Side-chain changes in a nanobody directed at a viral FCP1 homology domain-containing protein

The starting design was a nanobody (VHH) of 120 residues, placed against an FCP1 homology domain-containing protein from a viral metagenome. The target sequence, which may be one domain of that protein, is numbered sequentially here, as is the nanobody.

Target: MEIRVDIDGTLCDYMDWDDAGEPVLESVFPRADVIDRVNELFDEGETIVIWTARVEGERAATEQQLRSFGVHYDRLEMGKPVFDLMIDDRARHPKDWLCGTAYGRPW

Starting design: QVQLQESGGGLVQPGGSLRLSCAASGSISNILNMGWYRQTPGNQRELVATIFSVGPTYYADSLKGRFTISRENAENTVYLQMNSLKPEDTAIYYCKYQVERGPGPFEDYWGQGTQVTVSS

The predicted pose of the binder on its target:
Amino acid sequence: MEIRVDIDGTLCDYMDWDDAGEPVLESVFPRADVIDRVNELFDEGETIVIWTARVEGERAATEQQLRSFGVHYDRLEMGKPVFDLMIDDRARHPKDWLCGTAYGRPW
Amino acid sequence: QVQLQESGGGLVQPGGSLRLSCAASGSISNILNMGWYRQTPGNQRELVATIFSVGPTYYADSLKGRFTISRENAENTVYLQMNSLKPEDTAIYYCKYQVERGPGPFEDYWGQGTQVTVSS
Repeated sequence: MEIRVDIDGTLCDYMDWDDAGEPVLESVFPRADVIDRVNELFDEGETIVIWTARVEGERAATEQQLRSFGVHYDRLEMGKPVFDLMIDDRARHPKDWLCGTAYGRPW
Repeated sequence: QVQLQESGGGLVQPGGSLRLSCAASGSISNILNMGWYRQTPGNQRELVATIFSVGPTYYADSLKGRFTISRENAENTVYLQMNSLKPEDTAIYYCKYQVERGPGPFEDYWGQGTQVTVSS
């Protein structure tokens, strides 16, 4: 199965924000709970595609960050369109996903 | 072969503190992160905290503020300081190291577990 995983707000998050409402980049922390679950899916043989709104010029730094956080994945796709809200039958919020919502069929 | 050993578990009264430690019995290099997990009978193993070799830490939301993960750089030892312990913290606590060995998959090493019991 092909599973697409976001980075910012999903595999990692930020502790601090500046006066302009932008994240303080050095406050980044990996979401080890999300990373654990993604790595389990990878180990089970699923195809993991990291899909991020980060731009292509950030690819090398992004790959190094994913490696340093211990994330396993098959592909990294940059340039995901920015949006405010996604309503989709194939989407799950990471908190709902981790709190016992099974793959494919939420309760 | 690398083996992990937890220590510092035991019986403690509610409100008490314990410090768990985990050490490797062999040579281990290229550690990406070290973490603590816990498990109660009949339940899945639950992530407690992780410390990444690049610096950041992670804590499960429900445990934030009472537990502190730390490491000793020279010996690849990870610690869990558990304060304000409650009966619901009673579990077997396991350490885990995630290790990068060459270009292949990351490898997980698990400890044997140490019992923590919080009871009056």

All structures and outcomes were computed rather than measured, and real binding may differ from what was predicted.

The nanobody met the target with its framework, CDR2 and CDR3. Framework residues Leu47 and Tyr37 lay against a target helix, the former on Ala32 and Asp33, the latter hydrogen-bonded to Asp36. In CDR2, Thr50, Phe52 and Tyr58 gathered around the target's Ala32, while Pro56 rested on its Phe29 and Pro30, and Val54 on its Ser68 and Phe69. In CDR3, Lys96 and Glu100 formed salt bridges with the target's Asp36 and Arg67, respectively, and Gln98 and Phe106 engaged its loop from Gly70 to His72. Each variant was made from the best design so far, termed the incumbent, and compared with it.

Variant 1. Introducing Y58Q into the binder greatly decreased its predicted affinity, and the starting design remained the incumbent. Tyr58 of CDR2 had lain against the target's Arg31, Ala32 and Asp33 and hydrogen-bonded to Asp33, whereas the variant could not be placed reliably. Glutamine can also form hydrogen bonds, so the loss probably reflected the broad, rigid ring that covered this patch and positioned the hydroxyl.

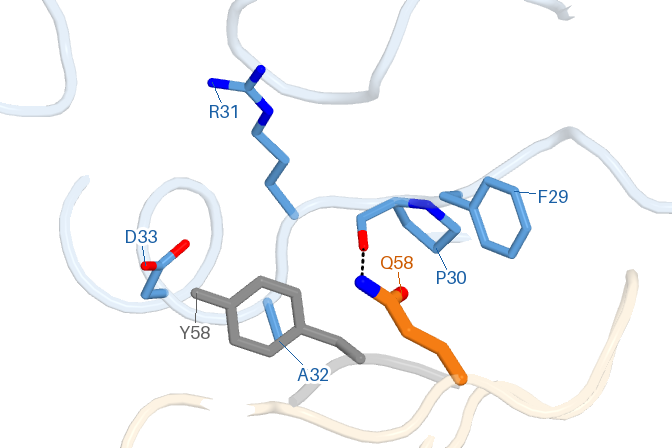
Y58Q beside target residues Phe29 to Asp33, with the old side chain in gray, the new one in orange and the target's residues in blue. Only one of the repeated predictions is pictured each time, with dashes for its possible hydrogen bonds; the text follows the consensus of the predictions, so the two can differ.

Variant 2. R101E was evaluated next, and this binder was predicted to bind more strongly, becoming the incumbent. Neither arginine nor glutamate at this CDR3 position made a steady contact with the target, although the binder's Phe106 gained contact with the target's Arg67 and lost it with Val71. The charge reversal may have made the loop more compatible with the positive Arg67, but no direct contact explained the gain.

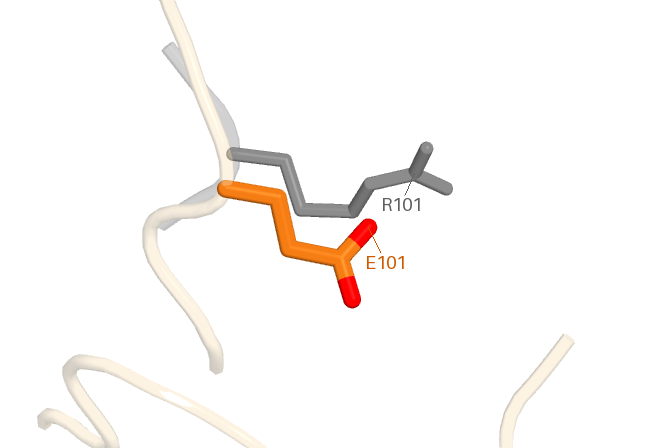
R101E, with no target residue close enough to be drawn.

Variant 3. Against the target, the F106L variant was predicted to perform worse than the incumbent. Phe106 of CDR3 had touched the target's Arg67, Gly70 and His72, with a backbone hydrogen bond to His72. Leucine retained only the packing against Gly70 and His72, and new backbone hydrogen bonds from the binder's Gly102 and Gly104 to Arg67 did not make up the difference. A flat phenyl ring appeared to fit this surface better than a branched chain.

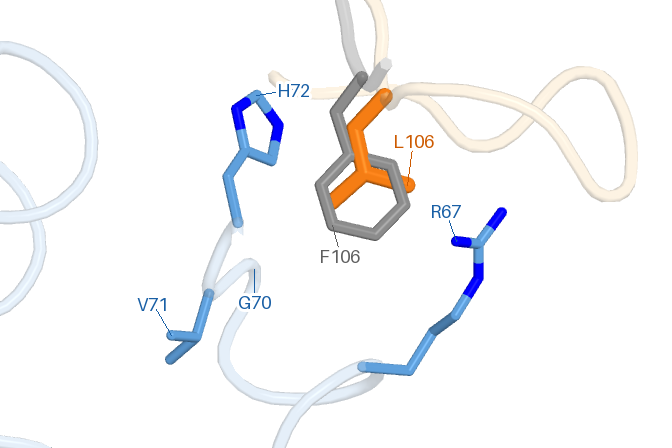
F106L with the target's Arg67, Gly70, Val71 and His72.

Variant 4. Introducing F52I sharply lowered the predicted affinity and left the binding orientation uncertain. Phe52 of CDR2 had contacted the target's Pro30, Ala32 and Phe69, bridging two separate stretches of its chain. Isoleucine is also hydrophobic, but it is shorter and branches near the backbone, and it probably could not span this nonpolar patch.

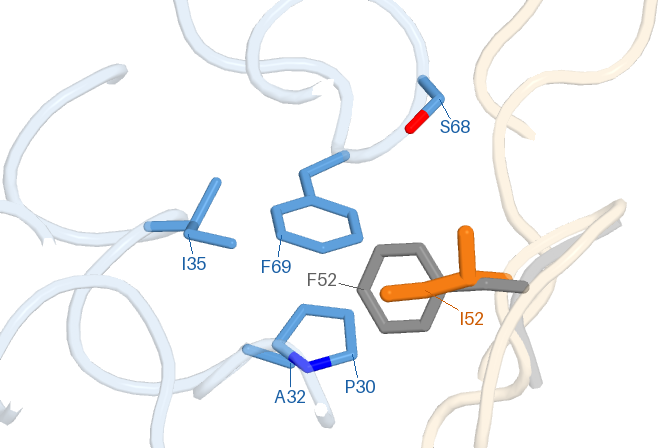
F52I laid onto the earlier design's pose, with the target's Pro30, Ala32, Ile35, Ser68 and Phe69.

Variant 5. With Q98Y, the binder was expected to bind far more weakly than the incumbent. Gln98 of CDR3 had rested against the target's Gly70 and hydrogen-bonded to its backbone, and no dependable arrangement was found with tyrosine. Glycine leaves the backbone accessible to a slender amide, and a bulky ring may have been unable to approach in the same way.

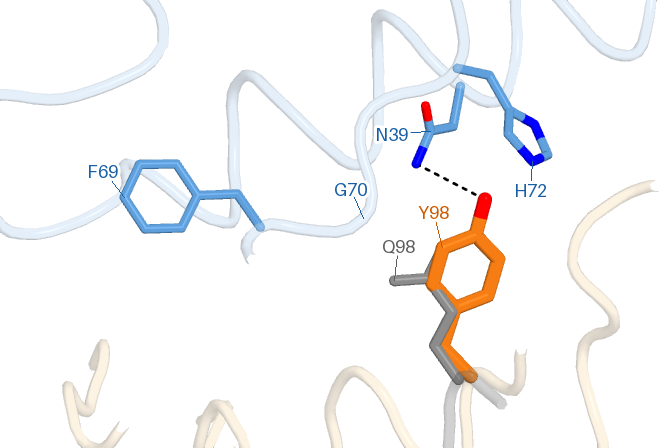
Q98Y with the target's Asn39, Phe69, Gly70 and His72.

Variant 6. The T57W variant performed far worse than the incumbent in the prediction, and its placement was unresolved. Thr57 of CDR2 had no steady target contact, so no lost interaction accounted for the result. It lay between the binder's Pro56 and Tyr58, however, and a large indole may have disturbed the way these neighbours met the target.

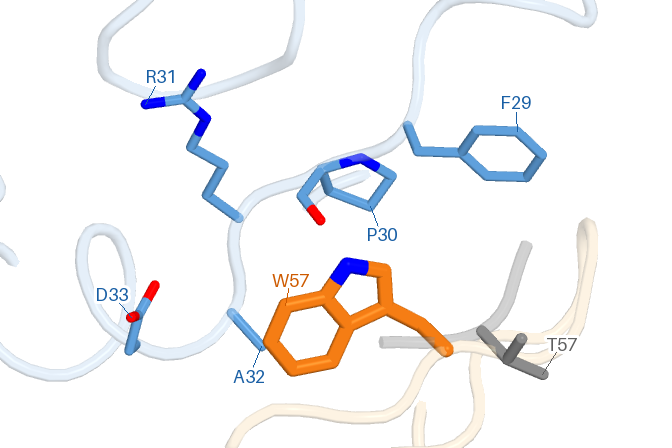
T57W with target residues Phe29 to Asp33.

Variant 7. Introducing E100Y caused a large fall in predicted affinity. Glu100 of CDR3 had lain against the target's Arg67 and formed a salt bridge with it, while the tyrosine variant yielded no trustworthy complex. Although aromatic rings can stack on arginine, the result suggested that this position needed the negative charge, the smaller side chain, or both.

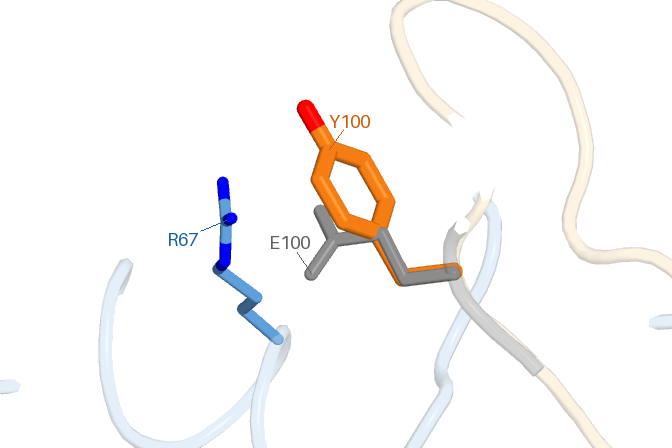
E100Y laid onto the earlier design's pose, with the target's Arg67.

Variant 8. F52G and F106L were evaluated together, and the binder was predicted to bind far more weakly, with no settled orientation. The pair removed the ring that met the target's Pro30, Ala32 and Phe69 and the ring that met its Arg67, Gly70 and His72. Since F106L alone had been less damaging, glycine at position 52 probably deepened the loss, although it was not tested alone.

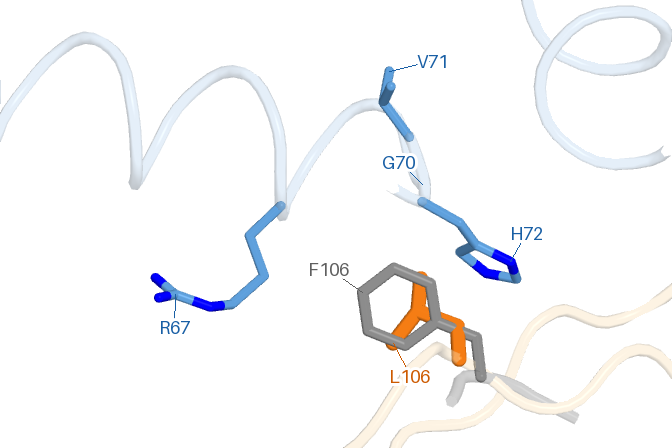
F106L with the target's Arg67, Gly70, Val71 and His72.

Variant 9. The variant carrying F52M and Y58K was predicted to perform far worse than the incumbent and could not be positioned with confidence. Both CDR2 rings around the target's Ala32 gave way to flexible chains. Lysine could in principle have paired with the target's Asp33, to which Tyr58 had been hydrogen-bonded, but the combination did not preserve the interface. This variant could not apportion the loss between its changes.

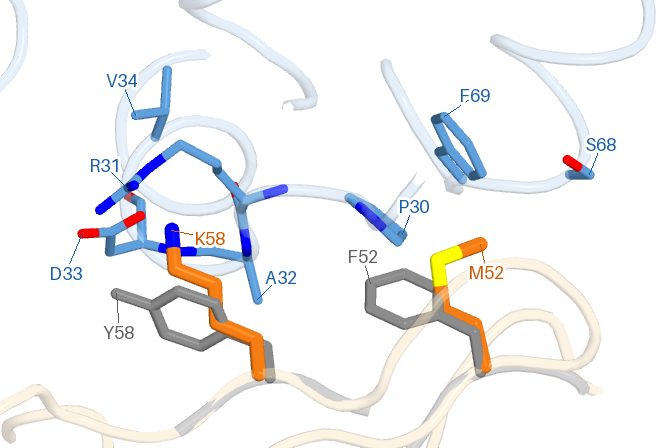
Y58K and F52M laid onto the earlier design's pose, with target residues Pro30 to Val34, Ser68 and Phe69.

Variant 10. Introducing L32V and V54I increased the predicted affinity, and both were carried forward alongside R101E. In CDR1, Leu32 had only grazed the target's Arg67, Ser68 and Gly70, and valine added an equally faint contact with Phe69. In CDR2, Val54 had by this stage been resting on Ser68 alone, whereas the longer isoleucine also reached Phe69. Better nonpolar coverage of Phe69 was a plausible explanation, but neither change could be credited separately.

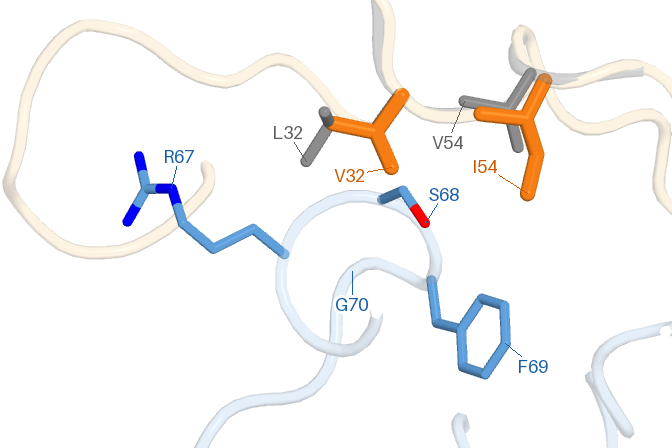
L32V and V54I with target residues Arg67 to Gly70.

Variant 11. With P56E, the binder was expected to bind much more weakly than the incumbent. Pro56 of CDR2 had lain on Phe29 and Pro30 in a target strand, and glutamate kept only the contact with Pro30. A carboxylate is a poor partner for this nonpolar surface, and removing proline may also have loosened the CDR2 turn.

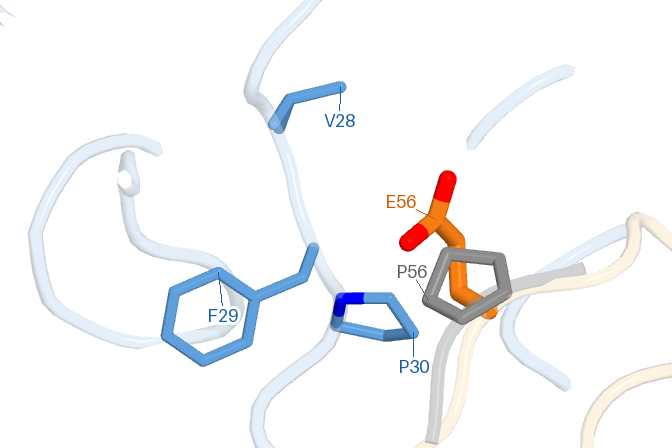
P56E with the target's Val28, Phe29 and Pro30.

Variant 12. Against the target, the V32P variant was predicted to perform far worse than the incumbent. The light contacts of the binder's Val32 with target residues Arg67 to Gly70 disappeared, and Ile54 lost contact with the target's Ser68. The binder's Asn33 gained a hydrogen bond to the Ser68 backbone and Phe52 reached the target's Ile35, without offsetting the loss. Proline restricts the backbone and lacks an amide hydrogen, so it may have reshaped CDR1 and shifted its neighbours.

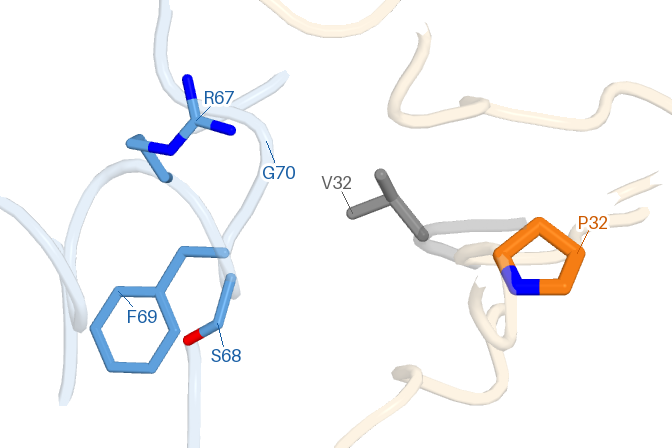
V32P with target residues Arg67 to Gly70.

Variant 13. Introducing F52I into the incumbent that now carried Val32 and Ile54 again greatly decreased the predicted affinity. No reliable arrangement replaced the contacts of Phe52 with the target's Pro30, Ala32 and Phe69. The additional reach of Ile54 toward Phe69 apparently could not stand in for the ring.

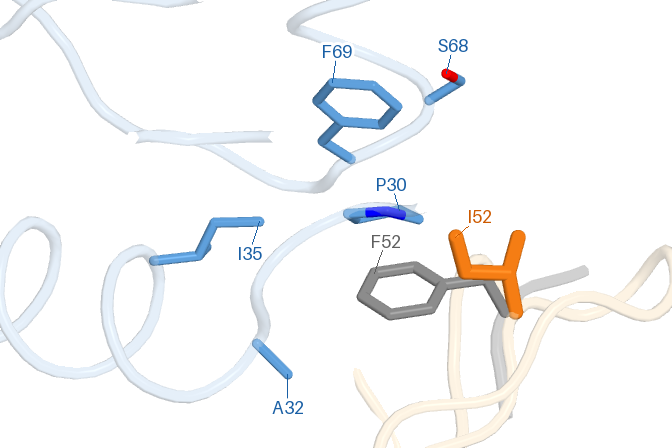
F52I laid onto the earlier design's pose, with the target's Pro30, Ala32, Ile35, Ser68 and Phe69.

Variant 14. F52V was evaluated, and this binder was predicted to bind far more weakly, its position on the target being uncertain. Valine is branched like isoleucine and smaller still, so it presumably left much of the surface formed by the target's Pro30, Ala32 and Phe69 uncovered.

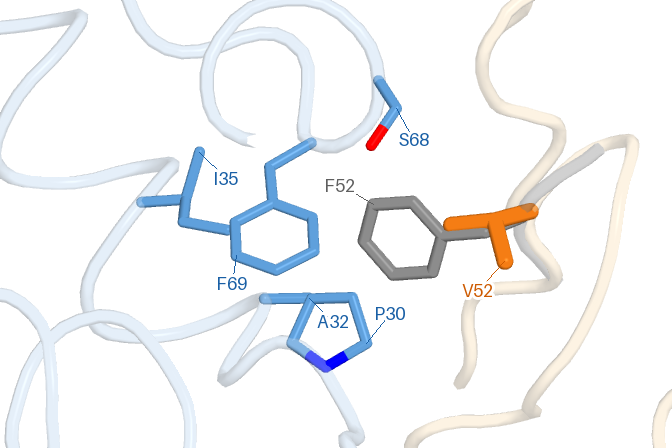
F52V laid onto the earlier design's pose, with the target's Pro30, Ala32, Ile35, Ser68 and Phe69.

Variant 15. The F52M variant likewise fared far worse in the prediction and gave no dependable complex. Methionine is unbranched and approaches phenylalanine in reach, yet it was damaging even without the Y58K that accompanied it earlier. Length and hydrophobicity thus seemed insufficient, and the target's Pro30, Ala32 and Phe69 appeared to require a flat aromatic face.

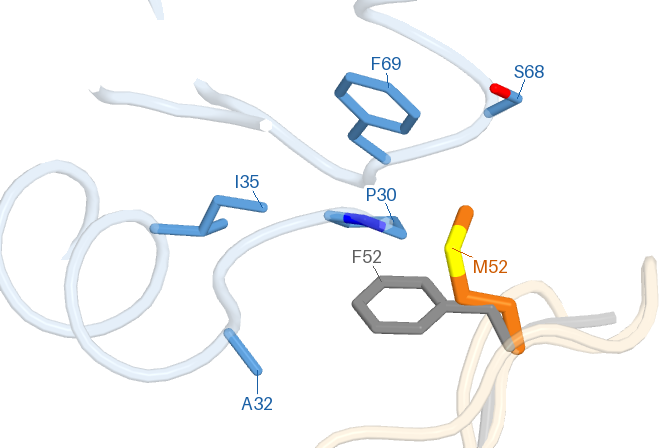
F52M laid onto the earlier design's pose, with the target's Pro30, Ala32, Ile35, Ser68 and Phe69.

Variant 16. Introducing P105I increased the predicted affinity, and this variant became the incumbent. Pro105 of CDR3 had only brushed the target's His72, and isoleucine made no steady contact at all. The adjacent Phe106 regained contact with the target's Val71 while losing its backbone hydrogen bond to His72. The benefit was probably indirect, with release of the proline constraint allowing the ring to settle more fully on the target loop.

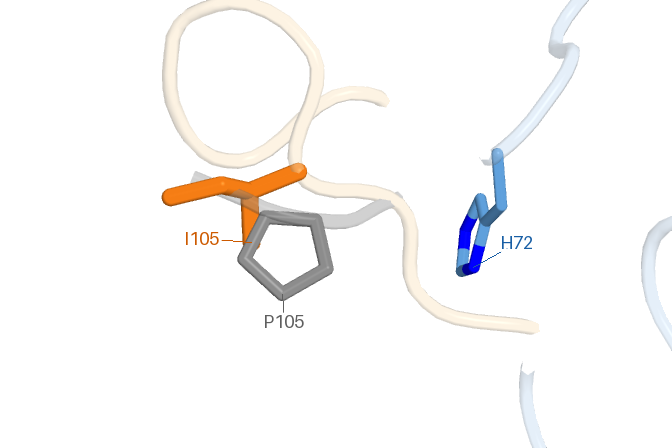
P105I with the target's His72.

Variant 17. F52I was evaluated in the presence of Ile105, and the binder was once more expected to bind far more weakly, with an unresolved orientation. The altered CDR3 evidently did not relieve the dependence on the Phe52 contacts with the target's Pro30, Ala32 and Phe69.

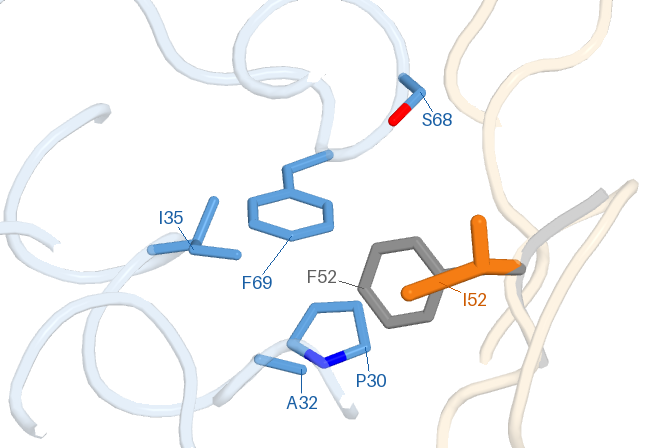
F52I laid onto the earlier design's pose, with the target's Pro30, Ala32, Ile35, Ser68 and Phe69.

Variant 18. Against the target, the F106W variant was predicted to perform worse than the incumbent. Phe106 had covered the target's Arg67, Gly70, Val71 and His72, whereas tryptophan kept only Gly70 and His72, and a new hydrogen bond from the binder's Gln98 to His72 did not compensate. Both the smaller leucine and the larger tryptophan lost Arg67, which suggested a site matched to the size and shape of phenylalanine.

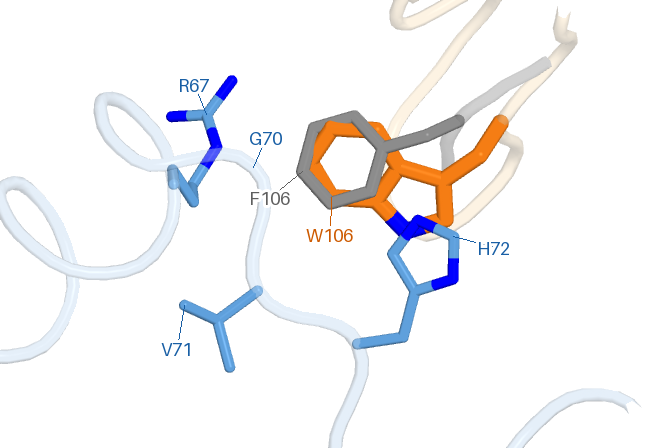
F106W with the target's Arg67, Gly70, Val71 and His72.

The best design overall was variant 16, which carried L32V, V54I, R101E and P105I. It was predicted to bind far more strongly than the starting design, through a confidently modelled interface.

Final design: QVQLQESGGGLVQPGGSLRLSCAASGSISNIVNMGWYRQTPGNQRELVATIFSIGPTYYADSLKGRFTISRENAENTVYLQMNSLKPEDTAIYYCKYQVEEGPGIFEDYWGQGTQVTVSS

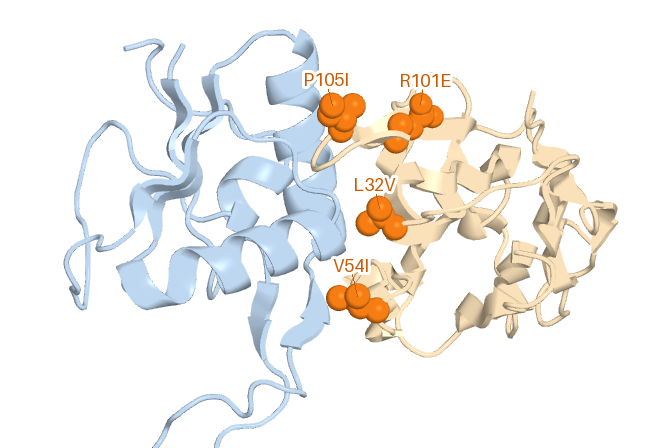
The whole final complex, with the target in pale blue, the binder in pale orange and the side chains that differ from the start as orange spheres.

Taken together, the predictions favored a binder with phenylalanine at position 52 across the target's Pro30, Ala32 and Phe69, tyrosine at 58 against Arg31 to Asp33, and phenylalanine at 106 over Arg67 and the Gly70 to His72 loop. They also favored proline at 56 on the target's Phe29 and Pro30, a slender hydrogen-bonding glutamine at 98 for the Gly70 backbone, and an acidic residue at 100 opposite Arg67. The binder's Tyr37, Leu47, Thr50 and Lys96 engaged the helix bearing Ala32, Asp33 and Asp36 in both the starting and final designs, but were never varied.

The predicted gains came from the margins of this core: valine at 32 together with isoleucine at 54 near the target's Phe69, and glutamate at 101 and isoleucine at 105, neither of which contacted the target steadily. The predictions disfavored nonaromatic replacements for the interface rings, tryptophan at 57 or 106, tyrosine at 98 or 100, glutamate at 56 and proline at 32.